Target, the cyanophage baseplate Pam3 plug gp18 domain-containing protein (possibly a single domain of it): MQLIELGAEVEYIEIDTSKVPYTFSVKLKDRTYSFTVRYNDIGKFFTVDLSIANTGEVLAYGDPVRYGRPLFGPIEDERFPLPVIIPLCLTGDEIDTVTWENFGKLVKLYLFDRRAE

Starting minibinder, 69 residues: QEIEVKRYPDDEAVREAKRLLQQHRERLRAVRNREEAIALKEEIEGMLPPRFRRVVEEFFRAYFVIRFQ

Co-folded model of the target and the binder:
Amino acid sequence: MQLIELGAEVEYIEIDTSKVPYTFSVKLKDRTYSFTVRYNDIGKFFTVDLSIANTGEVLAYGDPVRYGRPLFGPIEDERFPLPVIIPLCLTGDEIDTVTWENFGKLVKLYLFDRRAE
Amino acid sequence: QEIEVKRYPDDEAVREAKRLLQQHRERLRAVRNREEAIALKEEIEGMLPPRFRRVVEEFFRAYFVIRFQ
């Protein structure tokens, strides 16, 4: 059973909403991924597209960024990033929604490693 | 553009939340269902001053979201 390592150093992916929509790549453990961040003006939420950077293989399109919801969470596929990626606020502020004002600031895409006990 | 992951600087609340959850990790591992997870979360949060409880709640969310989806 894989468990999140709670004693590990906390890491996150930096988001700059002034650039949305935009694409960046980032190495997550052993593989580099390309993220495209967009905003759905009708639904009023951010989305993420995910691909493998060196091949362009698309893994996810339009995955919603929801506070406290892991990105790509229900997909069990080895091609996806090993860390769990969750939009959260760790400052103690009471936040329950990702907004233009807080995304990339108080709300960050935190990375949690899975570990066997 | 290629970026690097960033390190979140641990403040007192984050460090205490991590320490407490690590201290109870065997109990966390033994949890079998959502009801037991909620009960353990409430017990551990009750051990903390209110100012730390929100941060612990977010770490519990991360921990159990992966496990129980």

The binder's N-terminal segment forms backbone hydrogen bonds with target Val10, Tyr12 and Ser25, and its first helix meets the target loop around Leu6. Its third helix covers a largely hydrophobic surface that includes target Leu3, Tyr67, Val84, Leu90 and Phe112. All structures and binding effects described here are computational predictions, not measurements. Each variant is compared with the parent sequence, the best design up to that point.

Combining Gln1Leu with Phe59Ala is predicted to diminish binding. At the binder's N-terminus, leucine keeps the backbone hydrogen bond to target Ser25 and adds packing against Tyr22 and Phe24. In the third helix, however, alanine loses the phenylalanine's contacts with target Val10, Leu90 and Phe112. Removing the ring plausibly outweighs the terminal gain, although the two effects are not separated.

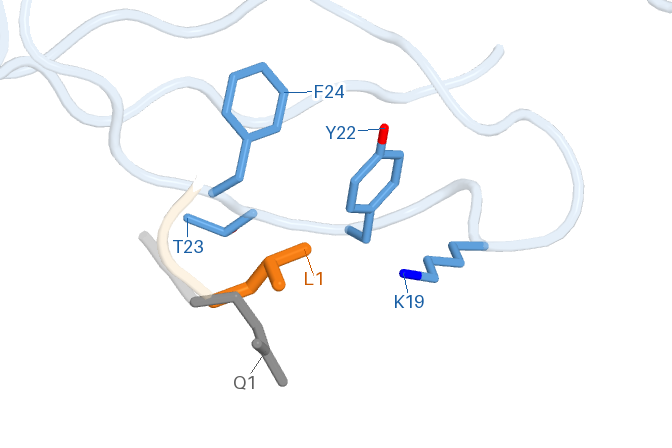
Gln1Leu, with the old side chain in gray, the new one in orange and target residues, including Tyr22 and Phe24, in blue. Throughout, dashed lines are the polar contacts of just the one model drawn; a bond that most other predictions lack is treated as absent in the text.

Arg67Lys, near the end of the third helix, gives a far better predicted binder. Arginine contacts target Met1, whereas lysine lies against both Met1 and Leu3. Binder Gln69 also gains target Pro74, although binder Glu58 and Arg61 lose some packing. The slimmer side chain may fit the target's hydrophobic N-terminus more easily. This variant becomes the parent sequence.

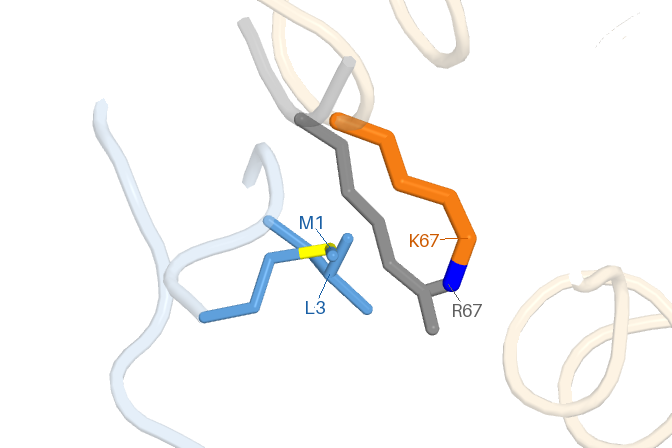
Arg67Lys beside target Met1 and Leu3.

Ile3Met leaves predicted binding essentially unchanged. This residue of the N-terminal segment retains its backbone hydrogen bond to target Ser25 and its contact with Phe24, while trading Val26 for Glu14. Either hydrophobic side chain appears adequate, and the parent sequence keeps isoleucine.

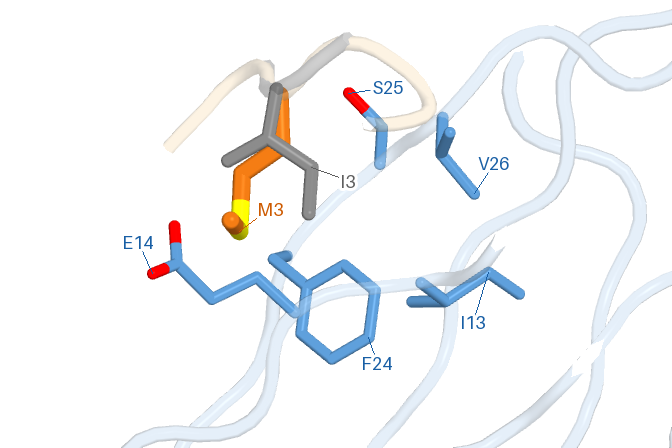
Ile3Met with target Glu14, Phe24, Ser25 and Val26.

With Lys18Tyr in the first helix, the modelled interface deteriorates sharply. Lysine touches target Gly7 and hydrogen-bonds to the Ala8 backbone. Tyrosine bonds to the Gly7 backbone instead and spreads over Leu6, Glu9 and Val10. Despite further new contacts, binder Tyr8 loses target Leu90 and binder Leu21 loses target Leu6, suggesting that the ring is accommodated at the expense of existing interactions.

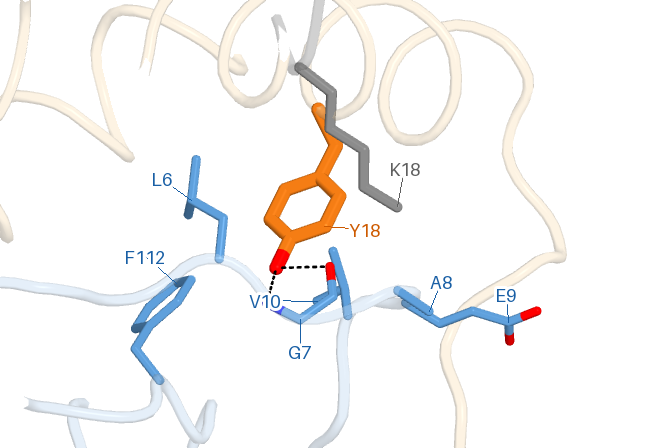
Lys18Tyr alongside target residues Leu6 to Val10.

The predicted effect of Arg7Lys together with Glu58Asp is strongly negative. Lysine in the N-terminal segment preserves the salt bridge to target Glu9, and aspartate in the third helix preserves the hydrogen bond to target Tyr67 while adding contact with Leu88. The contacts do not explain the decline, and neither conservative mutation can be singled out.

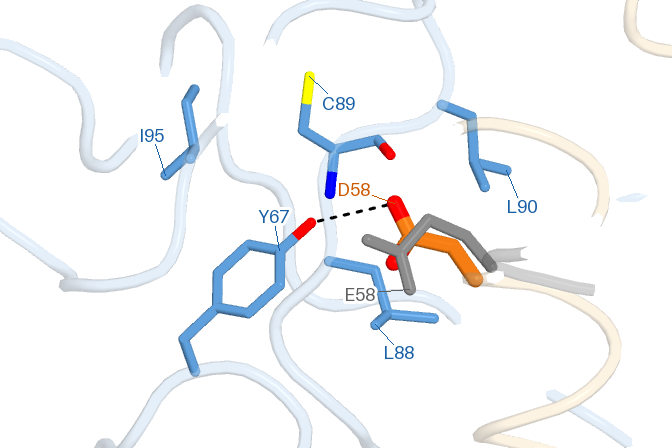
Glu58Asp with target Tyr67, Leu88 and Leu90.

Tyr63Leu makes a much poorer predicted binder. From the third helix, tyrosine rests against target Leu3, Ile4 and Leu6, whereas leucine only grazes Ile4. Binder Glu58 and Phe59 gain packing, but this apparently cannot compensate for a side chain too short to cover the hydrophobic patch.

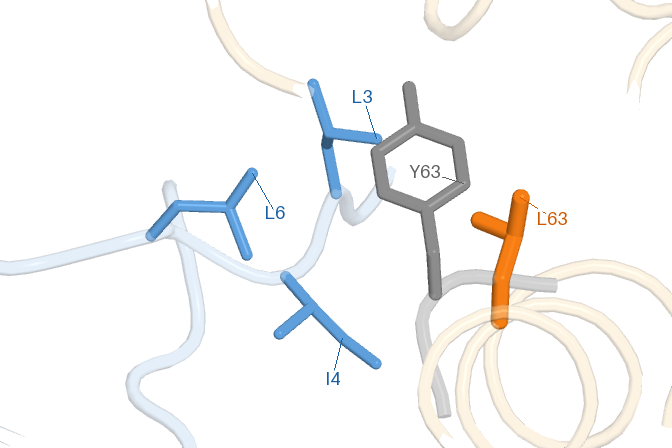
Tyr63Leu facing target Leu3, Ile4 and Leu6.

For Arg54Lys, in the third helix, the predicted effect is about neutral. Both residues lie against target Gly92 and Glu94, but lysine lacks arginine's salt bridge to Glu94 and hydrogen bond to the Ile95 backbone. Retaining a positive charge near this acidic loop may suffice, perhaps helped by packing regained at binder Glu58 and Arg61. Arginine stays in the parent sequence.

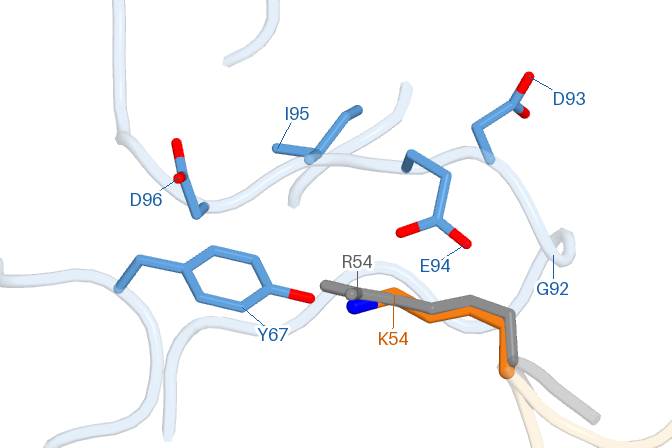
Arg54Lys near target Gly92, Asp93, Glu94 and Ile95.

Lys67Leu is predicted to diminish binding greatly. The lysine's contacts with target Met1 and Leu3 disappear, leucine finds no lasting partner, and binder Tyr8 loses a hydrogen bond to the backbone of target Leu90. Since both arginine and lysine reach the target's N-terminus, length seems to matter more here than hydrophobicity alone.

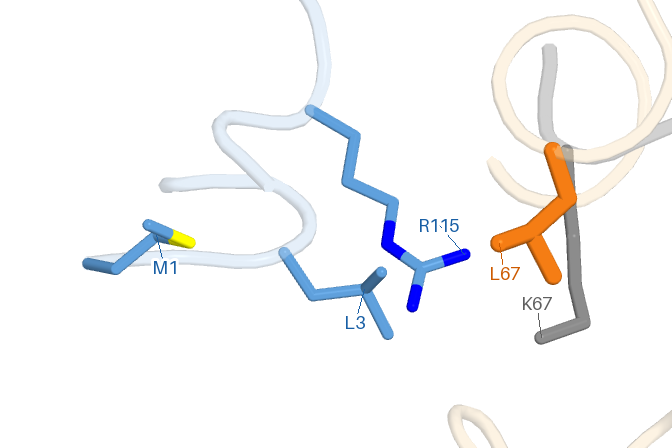
Lys67Leu with target Met1, Leu3 and Arg115.

When Gln22Arg is paired with Arg54Tyr, the modelled interface deteriorates severely. In the first helix, Arg22 loses the glutamine's contact with target Leu6. Binder Tyr54 settles against target Leu90, Thr91 and Gly92, giving up the salt bridge to Glu94 and the hydrogen bond to Ile95. Loss of charge beside the acidic loop is a plausible cause, but either mutation may contribute.

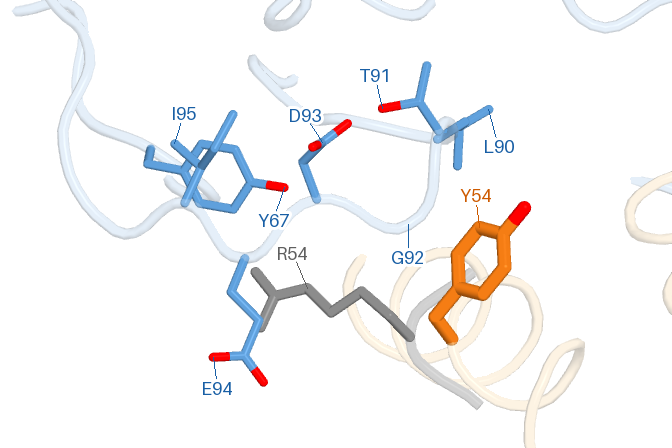
Arg54Tyr with target Tyr67 and the loop from Leu90 to Ile95.

Tyr63Ile has a strongly negative predicted effect. Isoleucine holds on to target Ile4 but does not reach Leu3 or Leu6. As with leucine at this position, a compact aliphatic side chain appears unable to replace the broad surface of tyrosine.

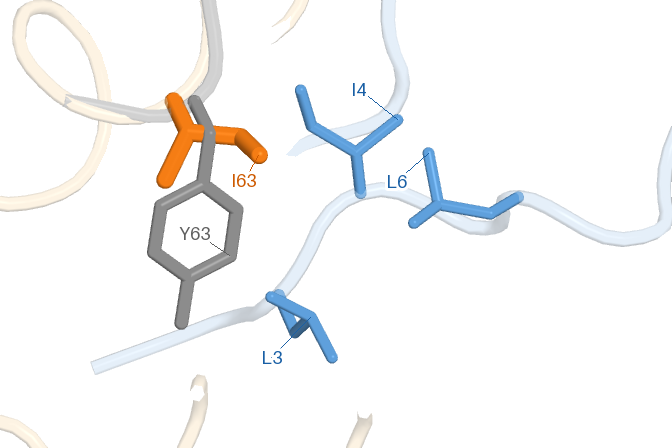
Tyr63Ile beside target Leu3, Ile4 and Leu6.

The Ile66Met variant is a poorer predicted binder. Isoleucine, in the third helix, contacts target Ile4, Val84 and Ile86; methionine keeps Val84 and exchanges the others for Phe112. Neighbouring binder Lys67 also loses target Met1. The branched side chain may fill this hydrophobic site better than a flexible, linear one.

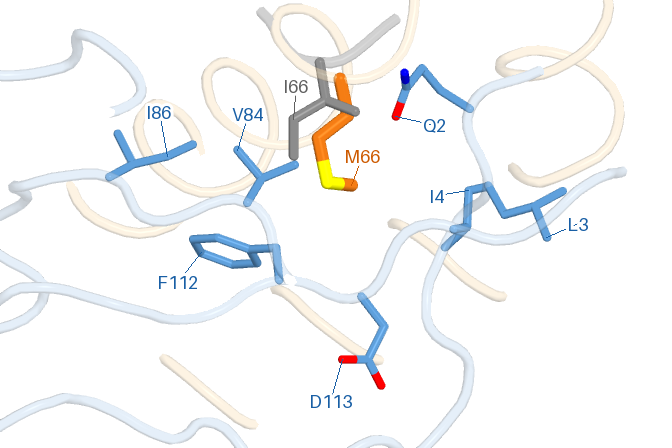
Ile66Met among target Ile4, Val84, Ile86 and Phe112.

Tyr63Phe is predicted to diminish binding. Although only the hydroxyl is removed, packing against target Leu3, Ile4 and Leu6 shrinks to a marginal contact with Ile4, and binder Lys67 parts from target Met1. The penalty is smaller than with leucine or isoleucine, suggesting that both ring and hydroxyl contribute, though no hydrogen bond from that hydroxyl to the target is evident.

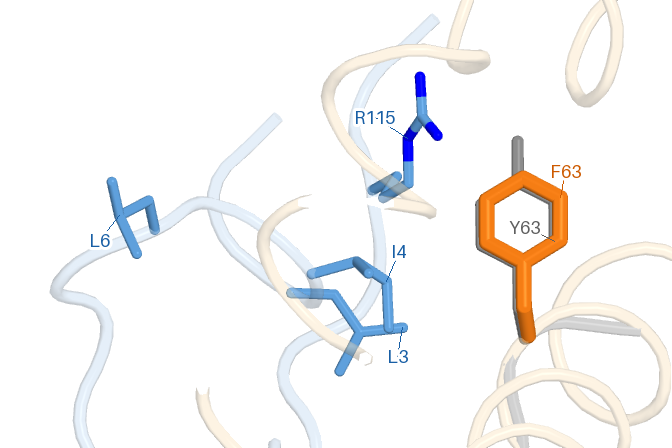
Tyr63Phe with target Leu3, Ile4, Leu6 and Arg115.

Arg54Leu yields a far poorer predicted binder. Leucine keeps none of arginine's interactions with target Gly92, Glu94 and Ile95 and forms no stable replacement. Distant contacts shift too: binder Lys6 loses its salt bridge to target Glu14, and binder Tyr8 loses target Tyr12 and Lys108. Given that lysine is tolerated, the acidic loop seems to favor a long, positively charged partner.

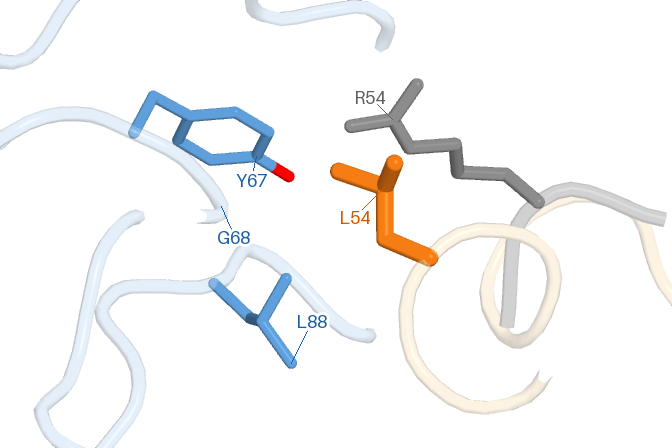
Arg54Leu, with the old binder superimposed on the new pose, near target Tyr67, Gly68 and Leu88.

Predicted binding holds roughly steady with Tyr8Asn. In the N-terminal segment, asparagine keeps the backbone hydrogen bond to target Val10 and the packing against Tyr12. It loses the tyrosine's other packing and its bond to target Leu90, but forms hydrogen bonds with Lys108 and Tyr110. These polar interactions may offset the missing ring. The parent sequence retains tyrosine.

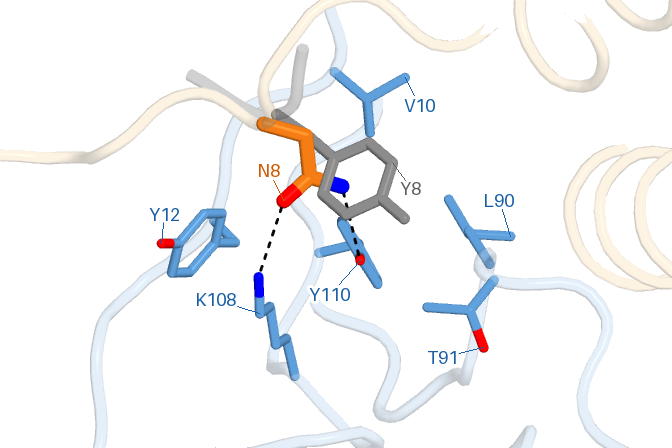
Tyr8Asn among target Val10, Tyr12, Leu90, Lys108 and Tyr110.

Together, Glu2Thr and Tyr63Lys are predicted to diminish binding substantially. Near the binder's N-terminus, threonine rests against target Ser25, which glutamate only brushes. Binder Lys63 keeps target Leu3 but loses Ile4 and Leu6. The other mutations of Tyr63 make its loss the likelier cause, although this variant does not isolate it.

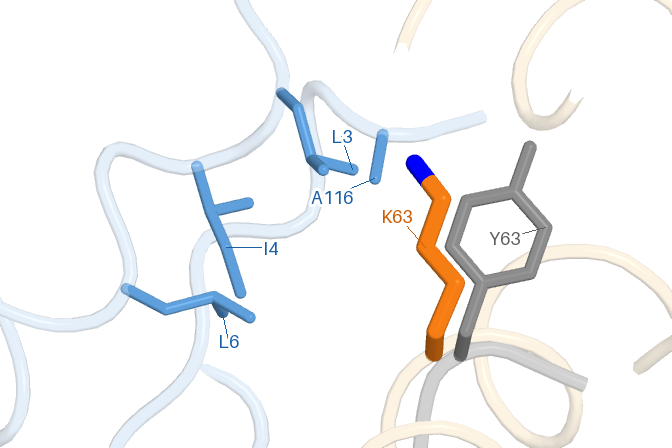
Tyr63Lys with target Leu3, Ile4, Leu6 and Ala116.

With Asp10Asn and Leu48Ile, both in binder loops, the modelled interface improves. Aspartate has no persistent target contact, whereas asparagine hydrogen-bonds to the backbone of target Gly7 and lies against Glu9, where a neutral amide should be more welcome than another negative charge. Binder position 48 has no lasting target contact before or after, but could act through the fold, so neither mutation earns sole credit. Elsewhere, binder Tyr63 gains target Ala116, and binder Arg29 no longer sits close to the like-charged target Arg115. Both mutations enter the parent sequence.

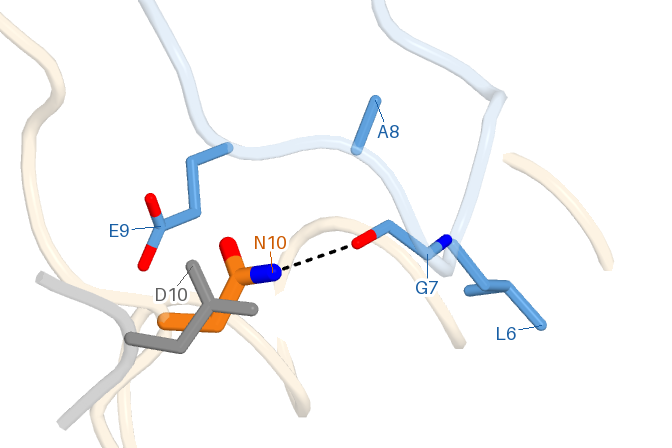
Asp10Asn beside target Leu6, Gly7, Ala8 and Glu9.

The predicted effect of Ile3Ala with Arg54His is strongly negative. Alanine keeps target Phe24 and the backbone bond to Ser25 but loses Val26. Histidine hydrogen-bonds to the backbones of target Cys89 and Asp93, in place of arginine's interactions with Glu94 and Ile95. Reduced hydrophobic packing and histidine's largely neutral state could both contribute, and neither mutation is kept.

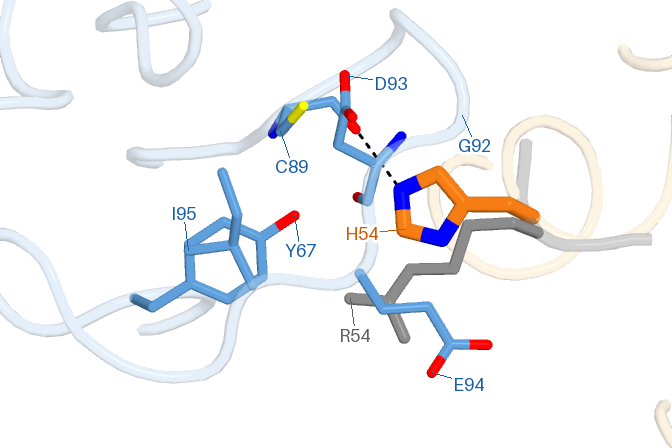
Arg54His with target Cys89, Gly92, Asp93, Glu94 and Ile95.

The best design overall carries Arg67Lys, Asp10Asn and Leu48Ile. It is a far better predicted binder than the starting design, and its interface is modelled with confidence.

Final sequence: QEIEVKRYPNDEAVREAKRLLQQHRERLRAVRNREEAIALKEEIEGMIPPRFRRVVEEFFRAYFVIKFQ

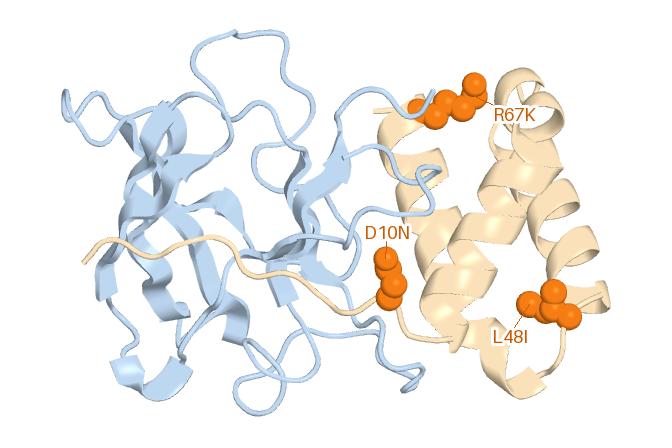
The final complex, with the target in pale blue, the binder in pale orange and the side chains changed by Asp10Asn, Leu48Ile and Arg67Lys as orange spheres.

Against this target, the predictions favor a binder whose third helix combines closely fitted hydrophobic packing with a positive charge at the acidic loop. Binder position 63 prefers tyrosine against the target's N-terminal residues, position 66 prefers isoleucine to methionine near target Val84, and position 54 accepts arginine or lysine beside target Glu94. Phenylalanine at binder position 59 is probably worth keeping, on the evidence of a double mutation. At position 67, lysine is strongly favored over arginine and leucine, although its contacts with target Met1 and Leu3 do not persist in the final model and may not fully explain its advantage.

The binder's N-terminal segment appears more tolerant, accepting methionine at position 3 or asparagine at position 8 with its backbone hydrogen bonds intact. Asparagine at position 10, facing target Glu9, is favored in combination with isoleucine at position 48. The predictions argue against replacing binder Tyr63, removing the charge at position 54, shortening position 67 to leucine or placing tyrosine at position 18. They also disfavor Arg7Lys combined with Glu58Asp, which shows that preserving charges and contacts does not guarantee that predicted binding is preserved.